Interviewer: The target is the acyl-coenzyme A thioesterase THEM4 from Actinomycetes, possibly a single domain of it: MPTPNAQWAGSDFQEPPRTTGGVALCGACRAAGACRLGVDKERLGADGVAWFELACPRSQEGGPNVAHGGWTASVMDECLGHLPLLNRVLSVTAELTVSFVKPVPVERPVQVRAWVERREGSRWYIAGEMTLLPGGAVLARASGVWVTRDPGHFARHEAWLAEQ

The starting design is an 84-residue minibinder: GVRVTIDVTEEQIIREFVLDGHDVVVDLLKAGTFLFITVKIDGELLGFLPINNTNVRVRVMVVHEPDGEFTVDIWIEDLSLDNN

Predicted structure:
């Protein structure tokens, strides 16, 4: 049977392929061609729940074979903060609370689910849960507030920094 | 599978396909200096790429794999050449 990836018509595309389920905004992830936090898959369901599949890289080990709590917190911040982005709204984190329920193993598949609990103007109240795959044991929970920003926000921040 | 190449010439471009009975929607939206590229299959967003560049050519490939999963690849060619 012919492969469904047969040759594309009429284009000189030379950009490297992107991984399914993840988009890196920072330069380090783009340069490496992979998410620095280990996110492999990302999807937004029709019900508005975002799903992420990942594994903690060995380099993010804290205790023996256990993810550093900072990695877990960074992942939850990233995943929950994608809810506005997946809805094509730029935002920044204003508040993040992470509850560490069970140790997160390195190099084992985990899933993060994230959803919007409510919106109040420019504020998105978002919650999420990290679970071990398979079996679904809860490893961490998070909630927080993301505030929408216009595209000029990042350039204004850089200008402010240049004056310090 | 679905293979489409799109030059981003408008504020929003939507292209729709049917792949093995599934609805595939490719949606490109400009927001300021950002371009949001989304690929939904039966309403579920499976491909997503936000970039800070609106002068691009976008190529999307969607493959329905033998195991029933979908692979979505999104590729960008920057059209901001030497004379920009």
């Amino acid at each position: 049977m012919p492969t469904p990836n047969a040759q594309w018509a009429g284009s000189d595309f030379q950009e490297p392929p992107r991984t399914t389920g993840g988009v890196a905004l920072c330069g380090a992830c783009r340069a490496a061609g992979a998410c620095r936090l280990g996110v492999d898959k990302e999807r937004l369901g029709a019900d508005g729940v975002a799903w992420f599949e990942l594994a903690c890289p060995r380099s993010q080990e804290g205790g023996p074979n256990v993810a550093h709590g900072g990695w877990t917190a960074s992942v939850m911040d990233e995943c929950l903060g994608h809810l506005p982005l997946l809805n094509r709204v730029l935002s920044v984190t204003a508040e993040l609370t992470v509850s560490f329920v069970k140790p997160v193993p390195v190099e084992r598949p985990v899933q993060v689910r994230a959803w919007v609990e409510r919106r109040e103007g420019s504020r998105w109240y978002i919650a999420g849960e990290m679970t071990l795959l398979p079996g679904g044991a809860v490893l961490a929970r998070a909630s927080g507030v993301w505030v929408t920003r216009d595209p000029g926000h990042f350039a204004r921040h850089e200008a402010w920094l240049a004056e310090q | 599978g679905v293979r489409v190449t799109i030059d981003v010439t408008e504020e929003q471009i939507i292209r729709e396909f049917v792949l093995d009975g599934h609805d595939v929607v490719v949606d490109l939206l400009k927001a300021g200096t950002f371009l949001f590229i989304t690929v939904k299959i039966d309403g579920e967003l499976l491909g997503f790429l936000p970039i800070n560049n609106t002068n691009v050519r976008v190529r999307v490939m969607v493959v329905h794999e033998p195991d029933g999963e979908f692979t979505v690849d999104i590729w960008i060619e920057d059209l901001s050449l030497d004379n920009n």

All structures here, and all verdicts on whether binding rises, falls or holds, are computed rather than measured.

Does the binder bind the target better with D78E?

Designer: No, it is predicted to bind worse. Binder D78, on strand 7, has no steady contact with the target, and the glutamate variant cannot be placed with confidence. The mutation keeps the charge and adds only a methylene group, and the contacts don't explain the loss.

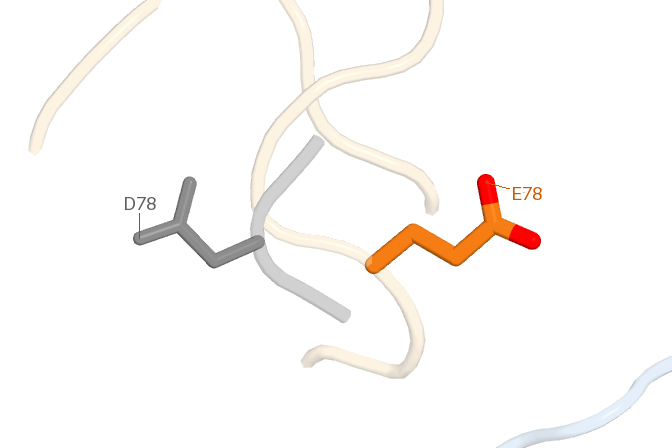
D78E is overlaid on the earlier pose, with the old side chain gray and the new one orange; target residues, otherwise blue, are too distant to appear. Throughout, dashed lines are the polar contacts of just the one model drawn; the description keeps to bonds found in a majority of the models.

Interviewer: Does the T33F/F36D variant retain less affinity than the running best?

Designer: Yes, its predicted affinity is lower. Binder T33, in a loop, only grazes target P151, while F36 on strand 4 lies against target L85, R88 and L90. The variant has no reliable placement. An aspartate probably suits that largely greasy patch poorly, but either mutation could be responsible.

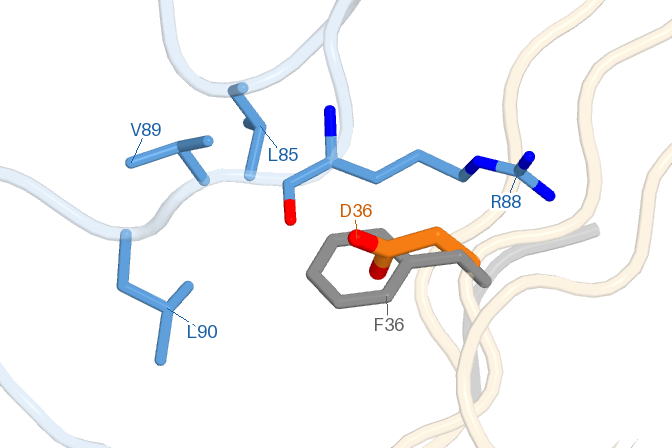
F36D is overlaid on the earlier pose beside target L85, R88, V89 and L90.

Interviewer: Does E44N sacrifice binding strength?

Designer: No, modelled strength stays about the same. Binder E44, on strand 5, touches target G45 and forms a salt bridge with R43. Asparagine instead hydrogen-bonds to the backbone of target A46, and the pose shifts, parting binder T38 from target R88 and binder P50 from target L25. The exchanges may roughly cancel. The starting design remains the running best.

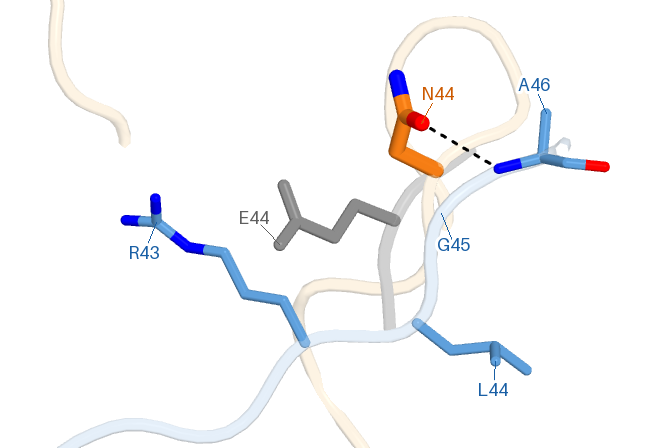
E44N is shown with target R43, L44, G45 and A46.

Interviewer: Does R3P/R59E tend to improve or spoil binding?

Designer: It tends to spoil it in the prediction. Binder R3, on strand 1, has no steady partner, whereas R59 on strand 6 rests against target W8. No dependable pose emerges for the variant. Proline can disrupt a strand, and glutamate lacks arginine's attraction to an aromatic face, so both are suspects.

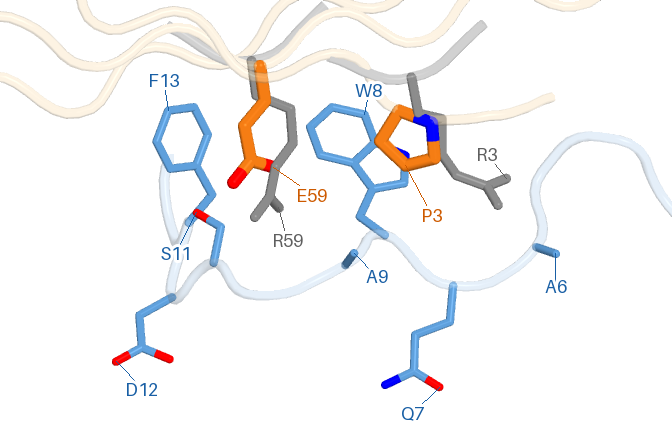
R3P/R59E is overlaid on the earlier pose near target residues including W8, D12 and F13.

Interviewer: How would you tag E44Y: better, worse or tie?

Designer: Worse, as computed. Tyrosine gives up the salt bridge from binder E44 to target R43, and the binder's placement becomes uncertain. Asparagine also removes the charge with little effect, so the bulky ring is the likelier problem.

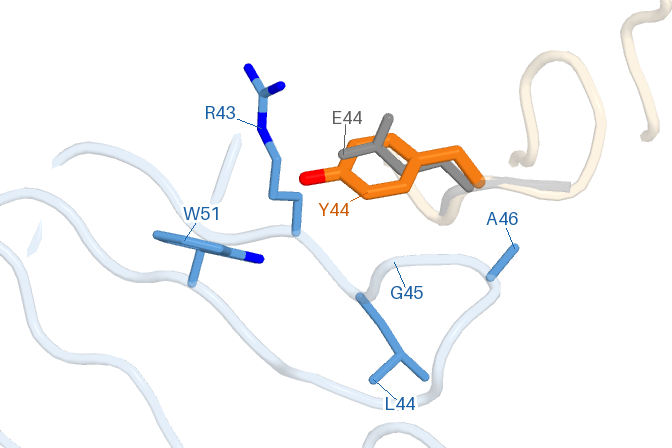
E44Y is overlaid on the earlier pose with target R43, L44, G45, A46 and W51.

Interviewer: Does the binder do better with R59T/V63E?

Designer: No, predicted binding is worse. Both sit on binder strand 6, where R59 meets target W8 and V63 has no regular contact. The variant finds no convincing pose. Threonine may be too short to cover the tryptophan, although its effect cannot be separated from that of V63E.

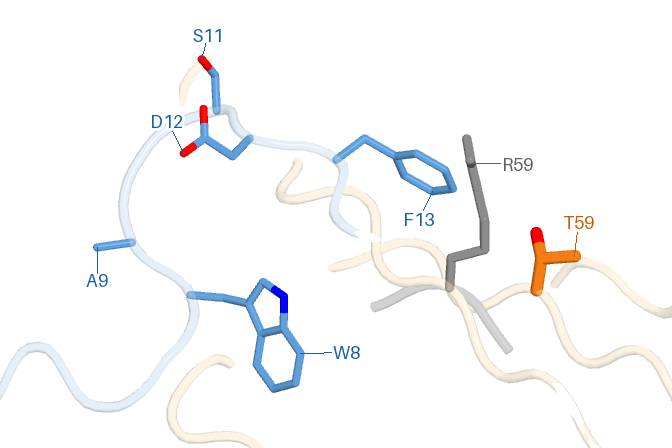
R59T is shown with target W8, A9, S11, D12 and F13.

Interviewer: Does P50W retain less affinity than the running best?

Designer: No, it is predicted to hold more. Binder P50, on strand 5, touches target L25 and L85. Tryptophan lies against L85 and L90 in a shifted pose, while binder L49 leaves target V23. It may cover this hydrophobic patch better, or the strand may benefit from losing proline. P50W is carried forward.

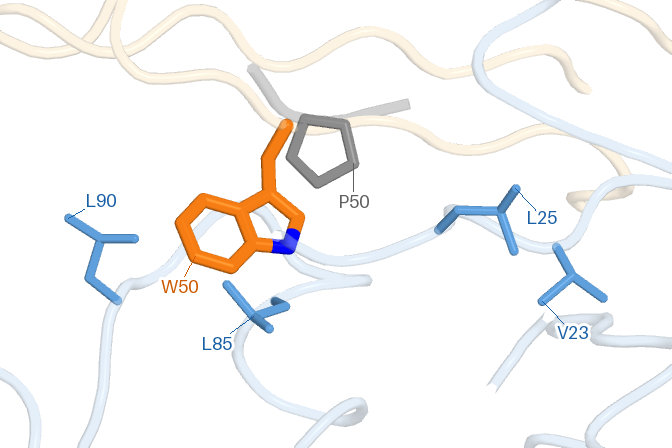
P50W is shown among target V23, L25, L85 and L90.

Interviewer: Does L45I/E77K sacrifice binding strength?

Designer: No, computed strength improves. On binder strand 5, isoleucine keeps leucine's packing and backbone hydrogen bond with target L44, though not its contact with L86. On strand 7, E77 has no steady partner, but lysine reaches target F13 and forms a salt bridge with D12.

The pose shifts, bringing binder L49 to target P16 and binder R57 to target F13, while binder R59 hydrogen-bonds to the backbone of target A9. The charge pairing plausibly helps, but neither mutation is tested alone. Both join the running best.

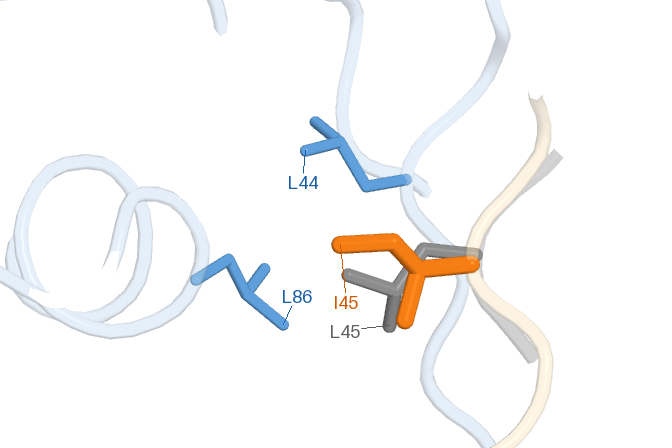
L45I is shown beside target L44 and L86.

Interviewer: Is Q12M/K77H likely to improve or spoil binding?

Designer: It is expected to spoil it. Binder position 12, on strand 2, only brushes target R88 with either side chain. Histidine at 77 keeps target F13 but loses the D12 salt bridge, as might be expected of a mostly neutral residue, and that may contribute. The pose also moves, gaining contacts with target R30 and P17 while binder T38, L49 and R59 lose theirs with target R88, P16 and A9, respectively.

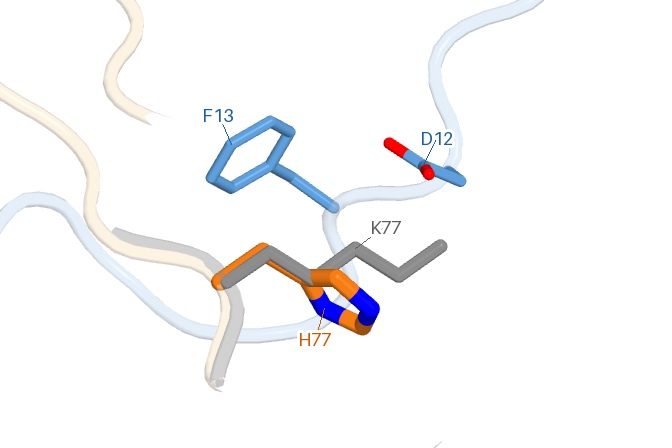
K77H is shown with target D12 and F13, with the old binder overlaid on the new pose.

Interviewer: Is F36D/W50K better, worse or a tie?

Designer: Far worse, by prediction. Binder F36 and W50 both cover target L85 and L90, and F36 also meets R88. With both rings replaced, the binder cannot be positioned reliably. Burying charges against leucines means shedding water with little in return, which could explain the loss.

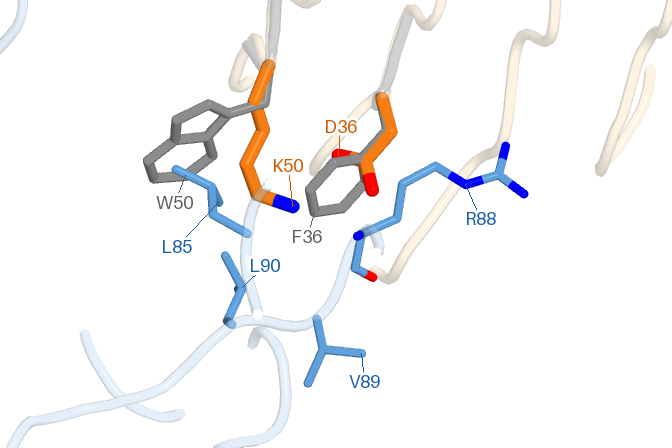
F36D/W50K is overlaid on the earlier pose with target L85, R88, V89 and L90.

Interviewer: Does the binder bind better with I45F?

Designer: No, it is modelled as worse. Phenylalanine still touches target L44 and adds L86, but the backbone hydrogen bond to L44 disappears. Binder T38 also loses target R88, and binder W50 loses target L90. The ring may keep the two strands from pairing closely.

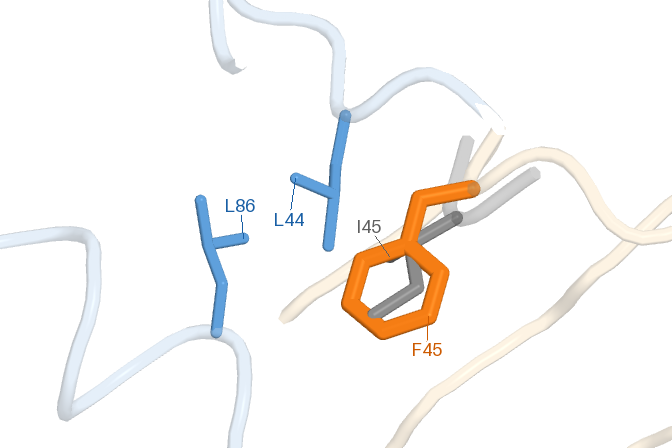
I45F is shown next to target L44 and L86.

Interviewer: Does W50L retain less affinity than the running best?

Designer: No, its computed affinity is higher. Where binder W50 contacts target L85 and L90, leucine meets V23 and makes a backbone-to-backbone hydrogen bond with A24. A smaller hydrophobic side chain may let the main chains approach. W50L is carried forward.

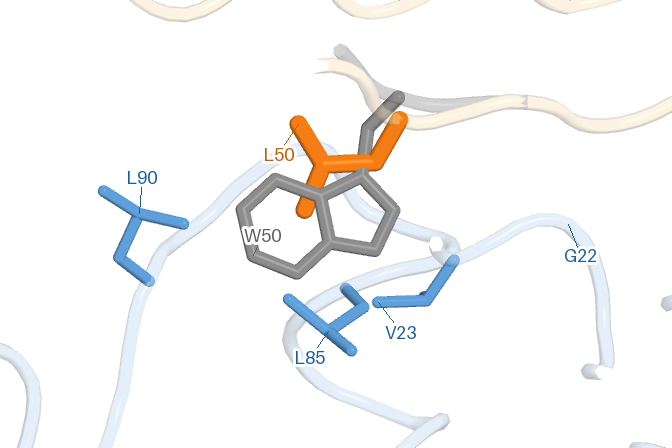
W50L is shown with target G22, V23, L85 and L90.

Interviewer: Does L49D/M61R sacrifice binding strength?

Designer: No, predicted strength improves. On binder strand 5, position 49 trades contact with target P16 for a salt bridge with R30. On strand 6, M61 lies against target N5 and W8, whereas arginine only skims W8. Binder E44 gains target A46, and binder R59 loses target A9. The salt bridge is an appealing explanation, but the mutations come together, and both enter the running best.

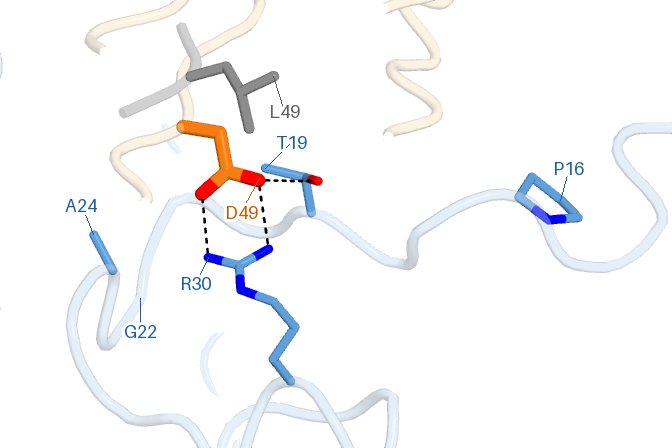
L49D is shown with target P16, T19, G22, A24 and R30.

Interviewer: Does F34I tend to improve or spoil binding?

Designer: It spoils predicted binding severely. In the running best, binder F34 on strand 4 nestles among target L25, L90, P151 and F154. Isoleucine makes no lasting contact, and the pose shifts, separating binder R3, F36 and E44 from target W8, L85 and A46, respectively. Hydrophobicity alone seems insufficient here without the ring's reach and flat face.

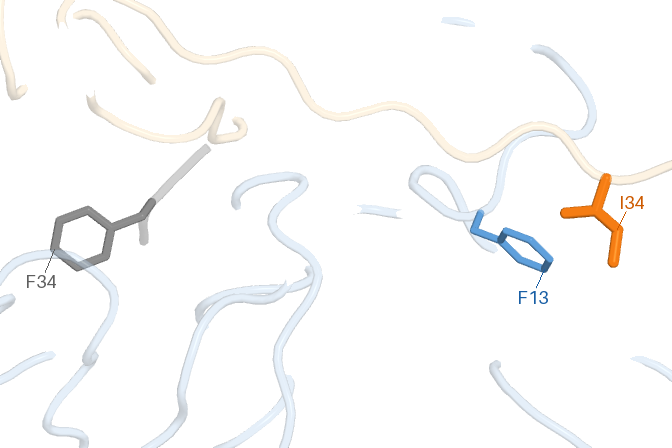
F34I is shown with target F13, with the old binder overlaid on the new pose.

Interviewer: Which tag fits L50M: better, worse or tie?

Designer: Worse, by a large predicted margin. Binder L50 now sits against target L25, L85 and L90, with a backbone hydrogen bond to R30. Methionine holds none of these, and the binder shifts, losing the same contacts elsewhere as in the previous round. Leucine's branched shape may fit better than a flexible chain, though that hardly explains so large a drop.

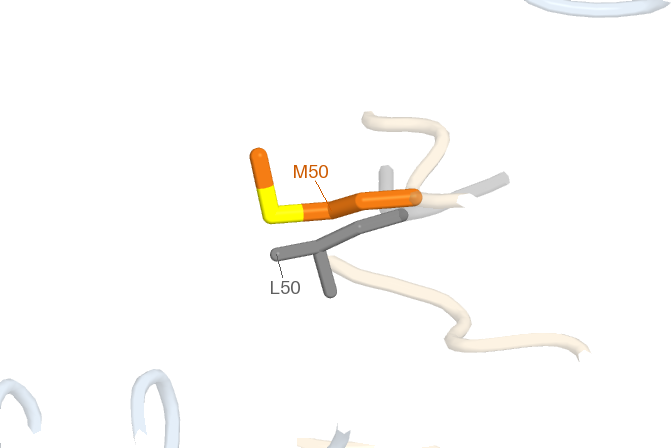
L50M is shown with the old binder overlaid on the new pose and no target residue near enough to draw.

Interviewer: Does the binder bind better with T38E/I45W?

Designer: No, it is predicted to be far worse. On binder strand 4, glutamate keeps threonine's contact with target R88 and adds a salt bridge. Tryptophan at 45 touches target L44 and L86, as isoleucine now does, but loses the backbone bond to L44. Binder E44 also leaves target A46. The echo of I45F suggests that large rings disturb strand pairing, although T38E may share the blame.

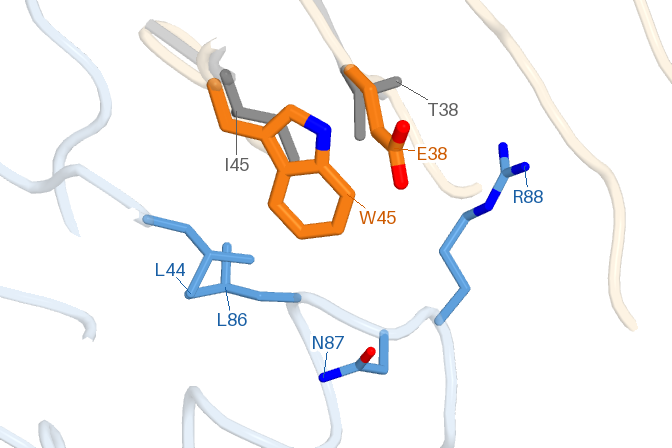
T38E/I45W is shown with target L44, L86, N87 and R88.

Interviewer: Does F48L/I76W retain less affinity than the running best?

Designer: Yes, far less in the model. Leucine at binder position 48, on strand 5, keeps phenylalanine's partners, target L85 and L86. On strand 7, I76 has no steady contact, while tryptophan touches target Q14 and P16 and pairs with the Q14 backbone. Binder E44 loses target A46. These contacts don't explain the size of the loss, and they show that added contacts need not improve a design.

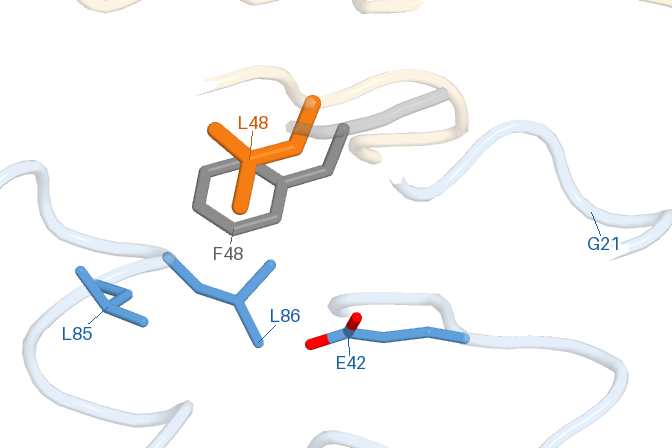
F48L is shown with target G21, E42, L85 and L86.

Interviewer: Does L50A sacrifice binding strength?

Designer: Yes, predicted strength falls. Alanine only grazes target R18 and L85, giving up leucine's hold on L25, L85 and L90 and the bond to R30. New contacts arise elsewhere with target R43, G22 and R18, but binder F36 loses target L85 and binder E44 loses target A46. A methyl group is probably too small for this patch.

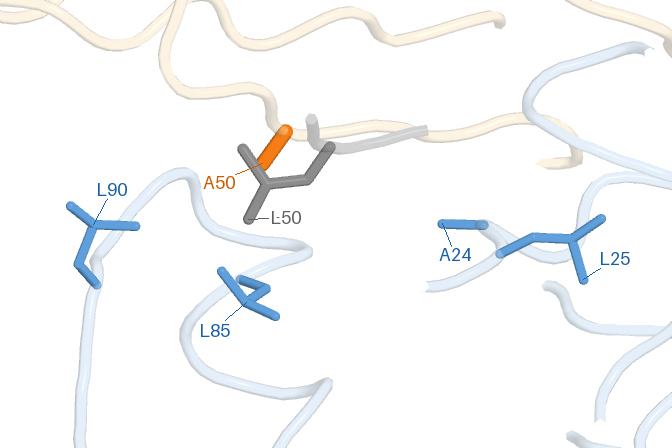
L50A is shown with target A24, L25, L85 and L90.

Interviewer: Which design is best overall?

Designer: The one carrying L45I/L49D/P50L/M61R/E77K, which is predicted to bind far better than the start and has a confidently modelled interface: GVRVTIDVTEEQIIREFVLDGHDVVVDLLKAGTFLFITVKIDGEILGFDLINNTNVRVRVRVVHEPDGEFTVDIWIKDLSLDNN

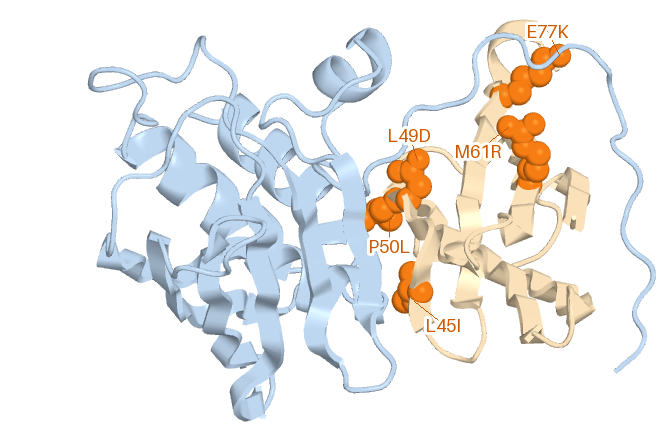
The final complex shows the target in pale blue, the binder in pale orange and the side chains that differ from the start as orange spheres.

Interviewer: What does this target want from a binder?

Designer: The predictions favor hydrophobic cover for target L25, L85, L86 and L90, supplied by binder F34, F36, F48 and L50. The case for phenylalanine is clearest at 34, since 36 and 48 change only alongside other positions. At 50, leucine does best among the residues tried. They also favor an aliphatic side chain such as isoleucine at binder 45, with its backbone paired to target L44.

Around that core, the favored design matches charges, with binder D27 at target R88 and binder D49 at target R30. Binder R3, R57, R59, W75 and K77 cover the aromatic patch of target W8 and F13. The lysine can also pair with target D12, though that bridge is absent from the final model. Binder 44 accepts glutamate or asparagine.

The predictions argue against large rings at binder 44 or 45, isoleucine at 34, and proline, methionine or alanine at 50. Less certainly, because the evidence comes from paired mutations, they disfavor charges at 36 or 50 and the loss of F48, R59 or K77.